Scientist: What surface of the target does the binder cover?

Colleague: A largely hydrophobic patch of strands, edged by loops and a helix, on a VRR-NUC domain-containing protein from Pseudomonadota. Nothing here has been made or assayed; structures and outcomes alike are computed.

Scientist: The target reads: MMTVEKDIEKYLIKRAKEIGALVRKCQWVGHNHCPDRILMLPHMTLWVEVKAPKQKPRAGQQREHERMRQHGQWVTVVASRADVDCLIAKLNDSES

The starting minibinder, our first parent, reads: MTDEEILKKMLREGEELYRNAARIFEEALEEAKAEGDEKAIEILRAHIRRNGKKWEEFKKRMGE

Predicted complex (target, then binder):
Amino acid sequence: MMTVEKDIEKYLIKRAKEIGALVRKCQWVGHNHCPDRILMLPHMTLWVEVKAPKQKPRAGQQREHERMRQHGQWVTVVASRADVDCLIAKLNDSES
Amino acid sequence: MTDEEILKKMLREGEELYRNAARIFEEALEEAKAEGDEKAIEILRAHIRRNGKKWEEFKKRMGE
Repeated sequence: MMTVEKDIEKYLIKRAKEIGALVRKCQWVGHNHCPDRILMLPHMTLWVEVKAPKQKPRAGQQREHERMRQHGQWVTVVASRADVDCLIAKLNDSES
Repeated sequence: MTDEEILKKMLREGEELYRNAARIFEEALEEAKAEGDEKAIEILRAHIRRNGKKWEEFKKRMGE
């Protein structure tokens, strides 16, 4: 049985591959709260946390995401297929 | 916390982040090489270079 969160993650992977991104599950070594996935496009990198609808990253995740943003990383959260579609549209616009 | 202590903390945290990102890219690169995926290899080499450049630029900025 597939959870709503897992369905959203599969959709993210599908849509990301359609625009030419490499997608990998990621985990930190020696540290916690790595985002769920890294998307690697030819010209950019972003990190995506997947949540079920109406859920937000836990406090530890929020602190880690902010730390990553302070180092110039693009970290975003998707909680629906619609959020994925919106993200993909942004990525297509930035690839010009 | 003093400015010097803040800087050292940021440099340490940055190094951990950039090293972890580098490991992720390098592992993916080895997979792409094993599969003969030339396009993925090219993309991943670019990410490795960009990650290294960002780390060097960050260190330079923190030293100013």

Would a mutant with phenylalanine in place of both Leu44 and His47 improve on it?

Colleague: No, a large predicted setback, with no reliable docking. On the binder's second helix, Leu44 rests against target Leu22 and Met40, while His47 hydrogen-bonds to Thr45 and nearby backbone. Phenylalanine cannot make those bonds and may crowd position 44.

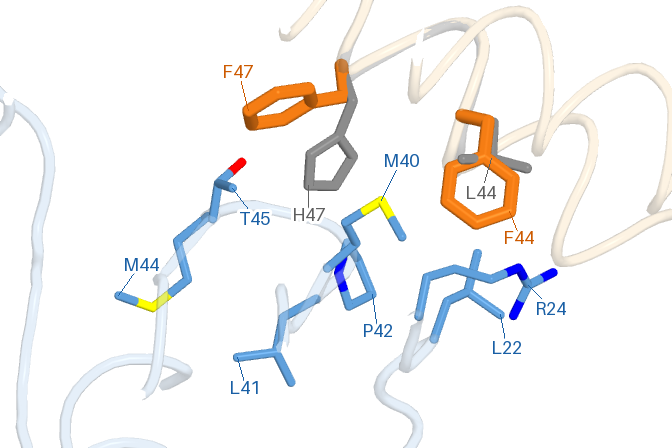
Phenylalanines at 44 and 47, overlaid on the parent's pose near target Met40 and Thr45, with old side chains gray, new ones orange and target residues blue. The close-ups each come from a single predicted structure, whose polar contacts are dashed; the description keeps to bonds found in a majority of the models.

Scientist: Alanine in place of Gly14, lysine in place of Arg23: better, worse or tie?

Colleague: Much worse, with no dependable pose predicted. On the first helix, Gly14 grazes target His71, and Arg23 bonds to the backbone of target Gln27. Lysine's shorter reach may break that bond.

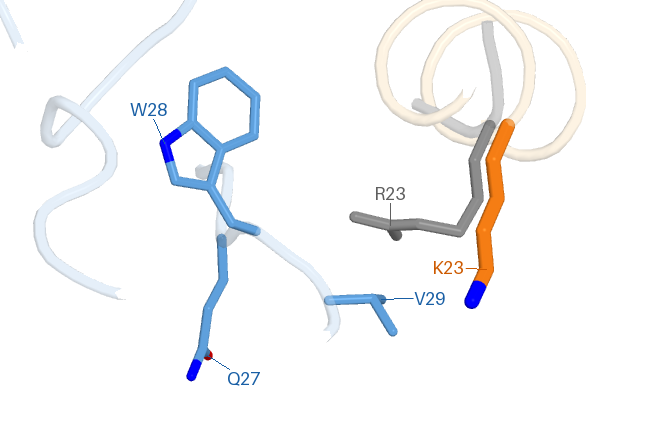
Lysine at 23, overlaid on the parent's pose near target Gln27 and Val29.

Scientist: Does arginine in place of both Met10 and Lys54 tighten or loosen the modelled complex?

Colleague: It tightens it, and this mutant becomes the parent. Position 10 loses its faint touch on target His71, while position 54 now brushes His71 and Gln73 as well as Gly72. Such light contacts don't explain the gain.

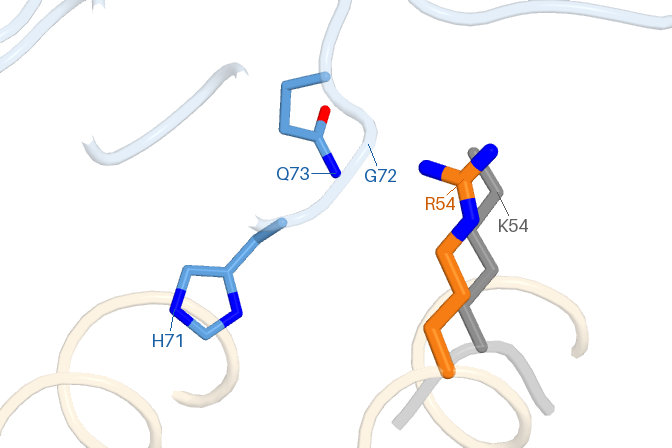
Arginine at 54 beside target His71, Gly72 and Gln73.

Scientist: Is a mutant with leucine in place of Ile24 and glutamine in place of Arg50 stronger?

Colleague: No, it is predicted far weaker, without a convincing pose. Ile24 nestles among target Trp28, Ile38 and Trp47, where leucine's different branching may fit poorly. Arg50 only skims target Pro42 through Thr45.

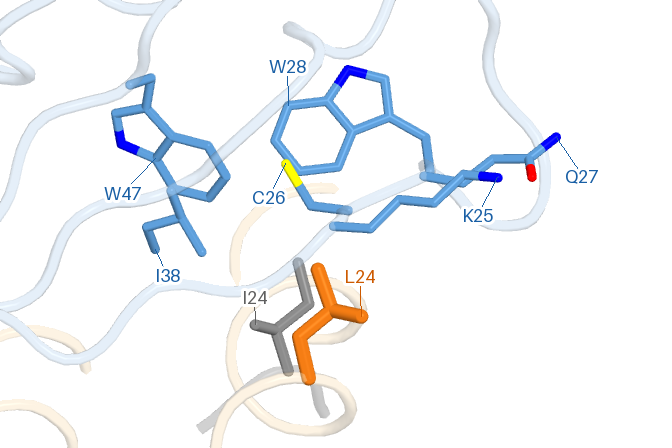
Leucine at 24, overlaid on the parent's pose near target Trp28, Ile38 and Trp47.

Scientist: Is aspartate in place of Glu16, with proline in place of Ile43, an upgrade?

Colleague: No, a steep predicted downgrade, and docking is uncertain. Glu16 hardly reaches the target, but Ile43 lies against target Leu22 and Pro42. Proline lacks a backbone NH and probably disrupts the second helix.

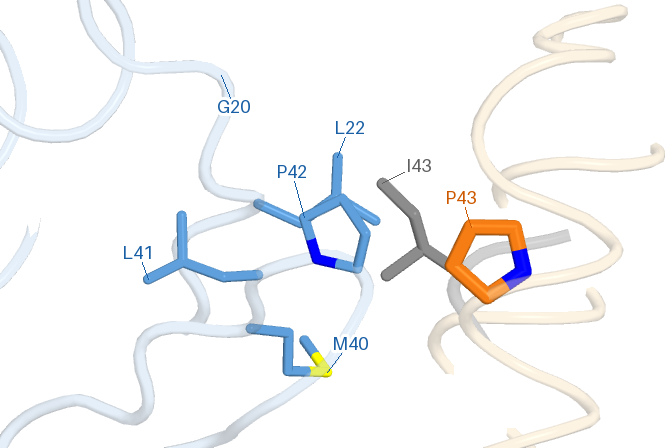
Proline at 43 near target Leu22 and Pro42.

Scientist: How would you label methionine in place of Asn20 with tryptophan in place of Ala28?

Colleague: Highly detrimental, with no trustworthy placement predicted. Methionine cannot reproduce Asn20's hydrogen bond to the backbone of target Val29. Ala28 sits against target Arg24, where tryptophan may lack room.

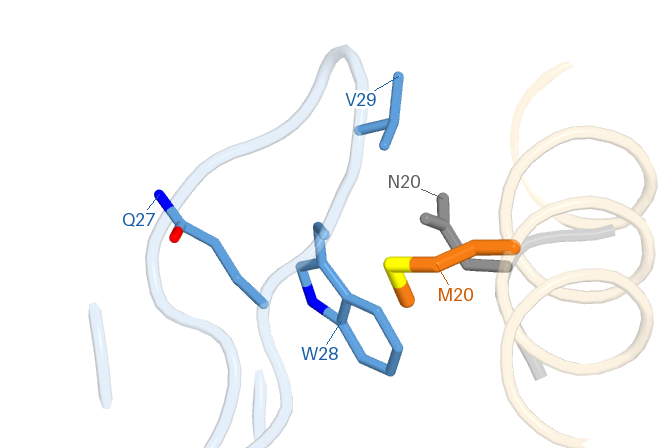
Methionine at 20, overlaid on the parent's pose near target Trp28 and Val29.

Scientist: Would leucine in place of Ile43 and methionine in place of Leu44 improve our hit?

Colleague: No, a major predicted setback, with no settled pose. Both original residues lean on target Leu22. The replacements are still hydrophobic, so shape may matter here.

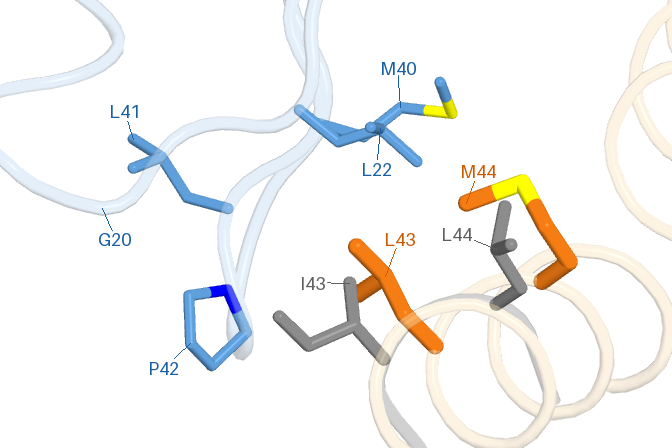
Leucine at 43 and methionine at 44 near target Leu22 and Met40.

Scientist: How does asparagine in place of Leu17, with phenylalanine in place of Tyr18, compare?

Colleague: Far worse in prediction, with no reliable docking. Leu17 fits against target Trp28, Met68 and His71, a largely nonpolar setting that probably suits an amide badly. Tyr18 only grazes His71.

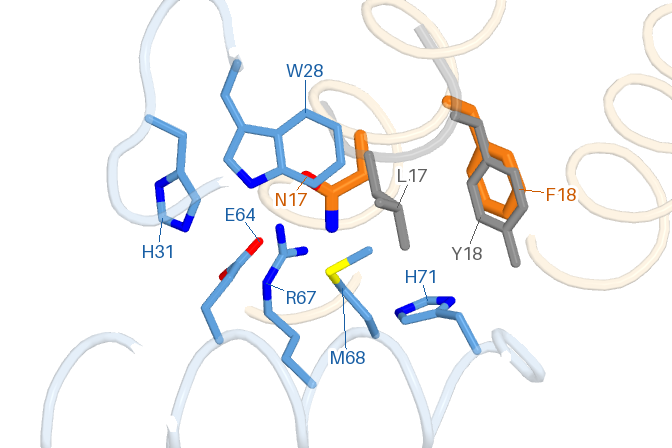
Asparagine at 17 and phenylalanine at 18, overlaid on the parent's pose near target Trp28, Met68 and His71.

Scientist: What do tyrosine in place of Phe25 and lysine in place of Arg50 do to the modelled complex?

Colleague: They loosen it greatly. Tyr25 keeps target Ile38 and Met40 but loses Thr45, and Lys50 brushes only His43. Binder Ile24 also loses Ile38, and His47 drops a backbone bond. The added hydroxyl may disturb the hydrophobic core.

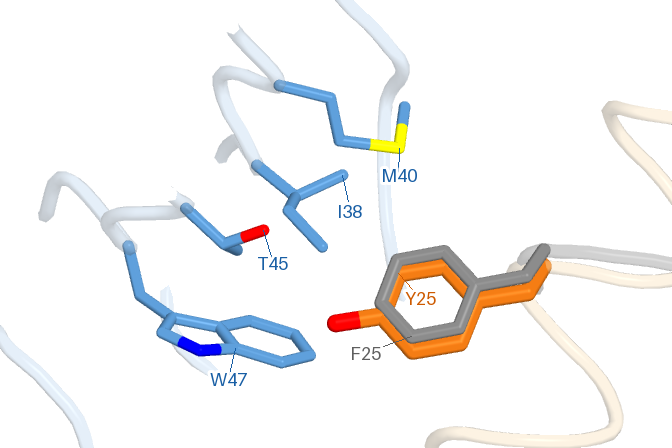
Tyrosine at 25 beside target Ile38, Met40 and Thr45.

Scientist: Do serine in place of Tyr18 and methionine in place of Leu44 make a stronger binder?

Colleague: No, a much weaker one is predicted, with its placement unresolved. Flexible methionine may cover target Leu22 and Met40 less snugly, while serine could weaken the first helix.

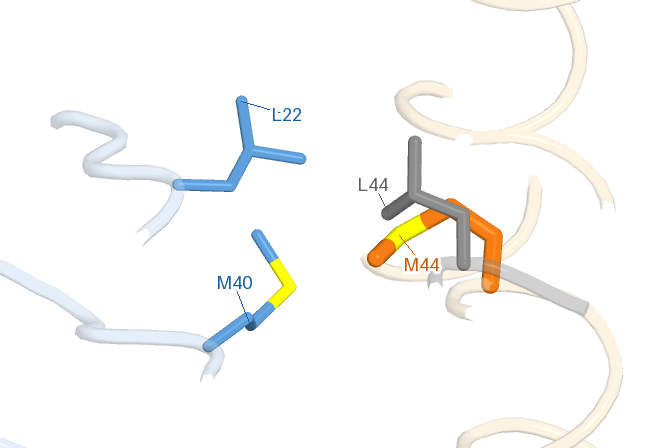
Methionine at 44 near target Leu22 and Met40.

Scientist: Is lysine in place of Ala28 an upgrade?

Colleague: No, a severe predicted downgrade, and this lone edit leaves no credible pose. Alanine fits against target Arg24; lysine probably brings both crowding and charge repulsion.

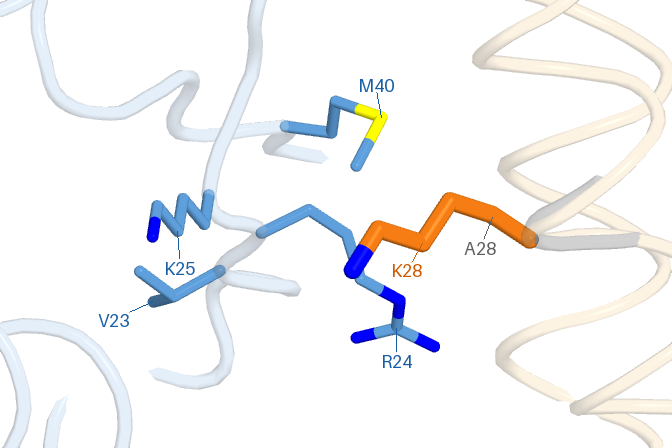
Lysine at 28, overlaid on the parent's pose near target Arg24.

Scientist: Your label for leucine in place of Glu13 with tyrosine in place of Arg50?

Colleague: Strongly detrimental in prediction, without dependable docking. Glu13 has a backbone hydrogen bond with target Arg67, and leucine removes a negative charge near that arginine. Tyrosine may be awkward beside the target's His43 loop.

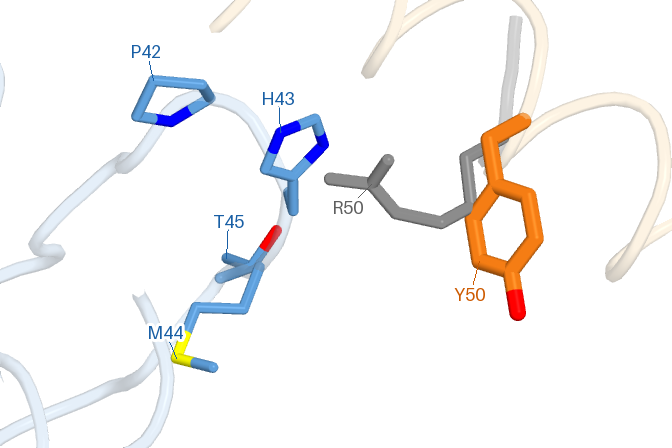
Tyrosine at 50, overlaid on the parent's pose near target Pro42 and His43.

Scientist: Would isoleucine in place of Leu17 and methionine in place of Phe25 improve on the parent?

Colleague: No, a large predicted setback. Ile17 gains target Arg67 and Gln73 but leaves Trp28, and Met25 only skims Ile38, Met40 and Thr45. New polar contacts from binder Glu16 and Tyr18 apparently cannot repay the lost packing.

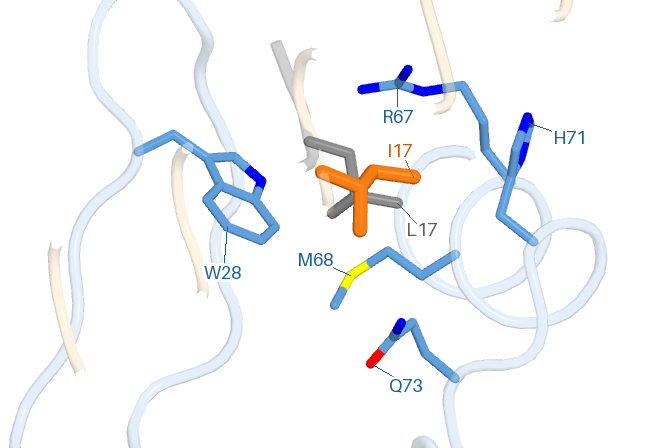
Isoleucine at 17 among target Trp28, Arg67, Met68 and His71.

Scientist: Phenylalanine in place of Tyr18, arginine in place of Ala28: better, worse or tie?

Colleague: Far worse, and the predicted pose changes. Phe18 meets target Asn92, while Arg28 leaves Arg24 for Tyr11 and a salt bridge with Asp85, close to the like charge of Arg81. The original site probably cannot accommodate arginine.

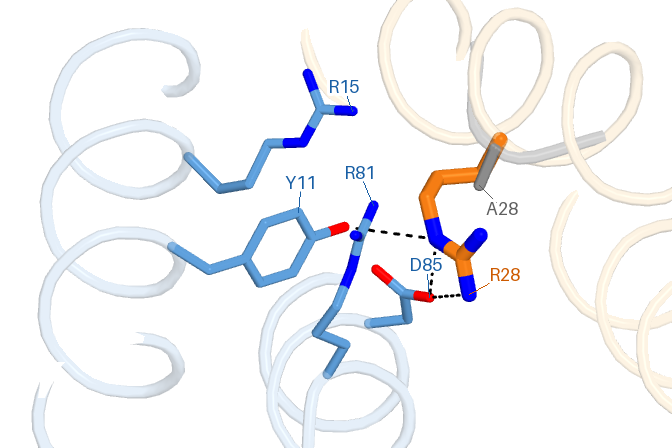
Arginine at 28 near target Tyr11, Arg81 and Asp85, with the parent overlaid on the new pose.

Scientist: Does asparagine in place of His47 tighten or loosen the modelled complex?

Colleague: It tightens it, giving a new parent. Asn47 retains packing on target Met40 and hydrogen bonds to Thr45 and the Leu41 backbone. It gives up the Met44 backbone, which binder Arg50 now bonds, and binder Ala21 and Ile43 gain contacts. The smaller amide may let the helices seat more closely.

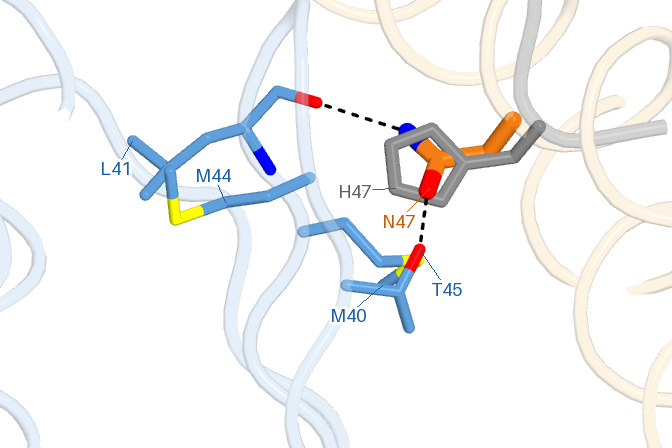
Asparagine at 47 beside target Met40, Leu41 and Thr45.

Scientist: Is a mutant with lysine in place of Arg23 and leucine in place of Ile43 stronger?

Colleague: No, predicted much weaker, with no convincing pose. The edits may cost Arg23's bond to target Gln27 and Ile43's fit against Leu22 and Met40 through Pro42. Neither is isolated.

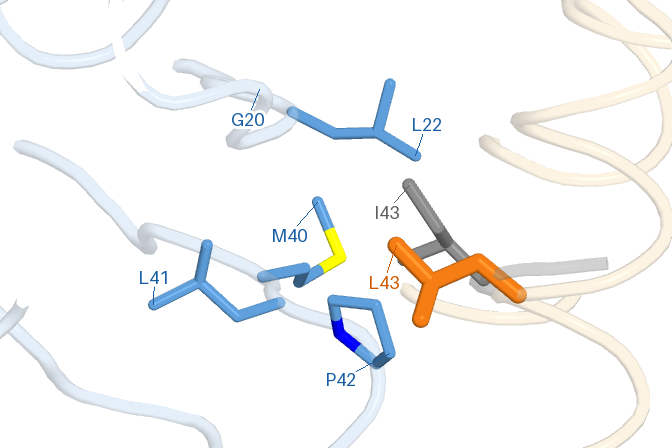
Leucine at 43, overlaid on the parent's pose near target Leu22 and Pro42.

Scientist: Is glutamine in place of both Asn20 and Glu64 an upgrade?

Colleague: Yes, a predicted upgrade, and both edits carry forward. Gln20 keeps target Trp28 and the Val29 backbone bond, and adds packing on Val29. Position 64, at the binder's tail, makes no lasting contact either way. The longer amide at 20 may help, but the credit cannot be separated.

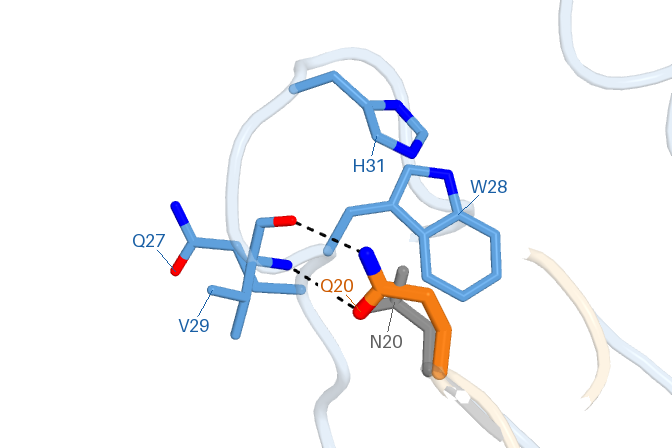
Glutamine at 20 beside target Trp28 and Val29.

Scientist: And your label for methionine in place of Arg50 with lysine in place of Arg54?

Colleague: Neutral in prediction, so the parent stays. Met50 loses arginine's hydrogen bonds but still lies against target His43 and Met44, and Lys54 keeps a bond to the Gly72 backbone. Packing may matter more than bonding at 50.

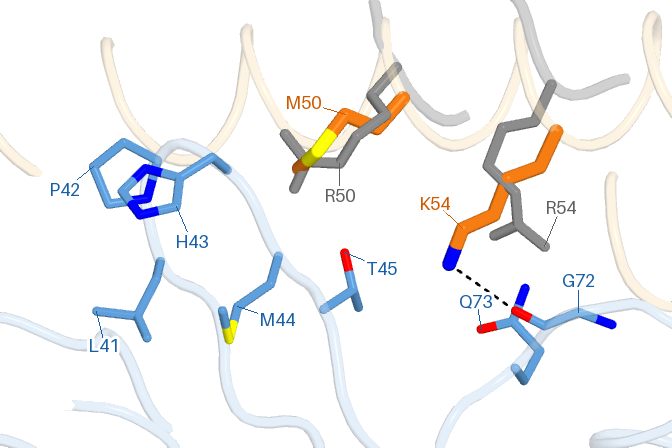
Methionine at 50 and lysine at 54 near target His43, Met44 and Gly72.

Scientist: Which design comes out best?

Colleague: The one carrying Arg10, Gln20, Asn47, Arg54 and Gln64, predicted to bind far better than the start: MTDEEILKKRLREGEELYRQAARIFEEALEEAKAEGDEKAIEILRANIRRNGKRWEEFKKRMGQ

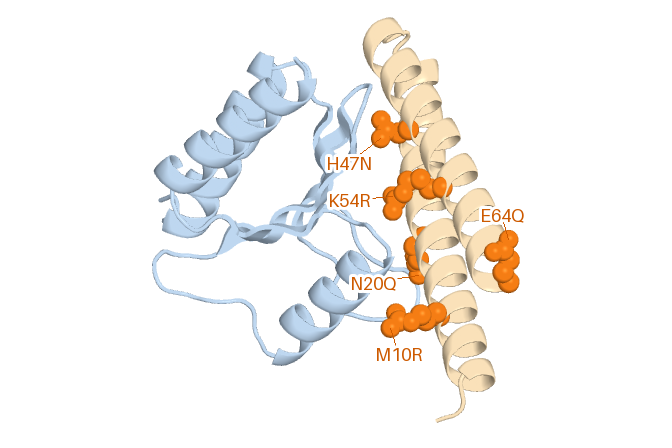
The final complex, with the target pale blue, the binder pale orange and changed side chains as orange spheres.

Scientist: So what does this target want?

Colleague: The predictions favor a closely fitted hydrophobic core: binder Leu17 against target Trp28 and Met68, Ile24 and Phe25 over Ile38, and Ile43 and Leu44 on Leu22 and Met40. Around it, they favor side chains that bond to target backbone: glutamine at 20, arginine at 23 and asparagine at 47. Positions 50 and 54 allow some latitude.

They favor keeping binder position 28 small beside target Arg24, and disfavor proline within a helix and even conservative core edits. Since most edits come in pairs, the firmest single-position lessons are asparagine at 47 and no lysine at 28.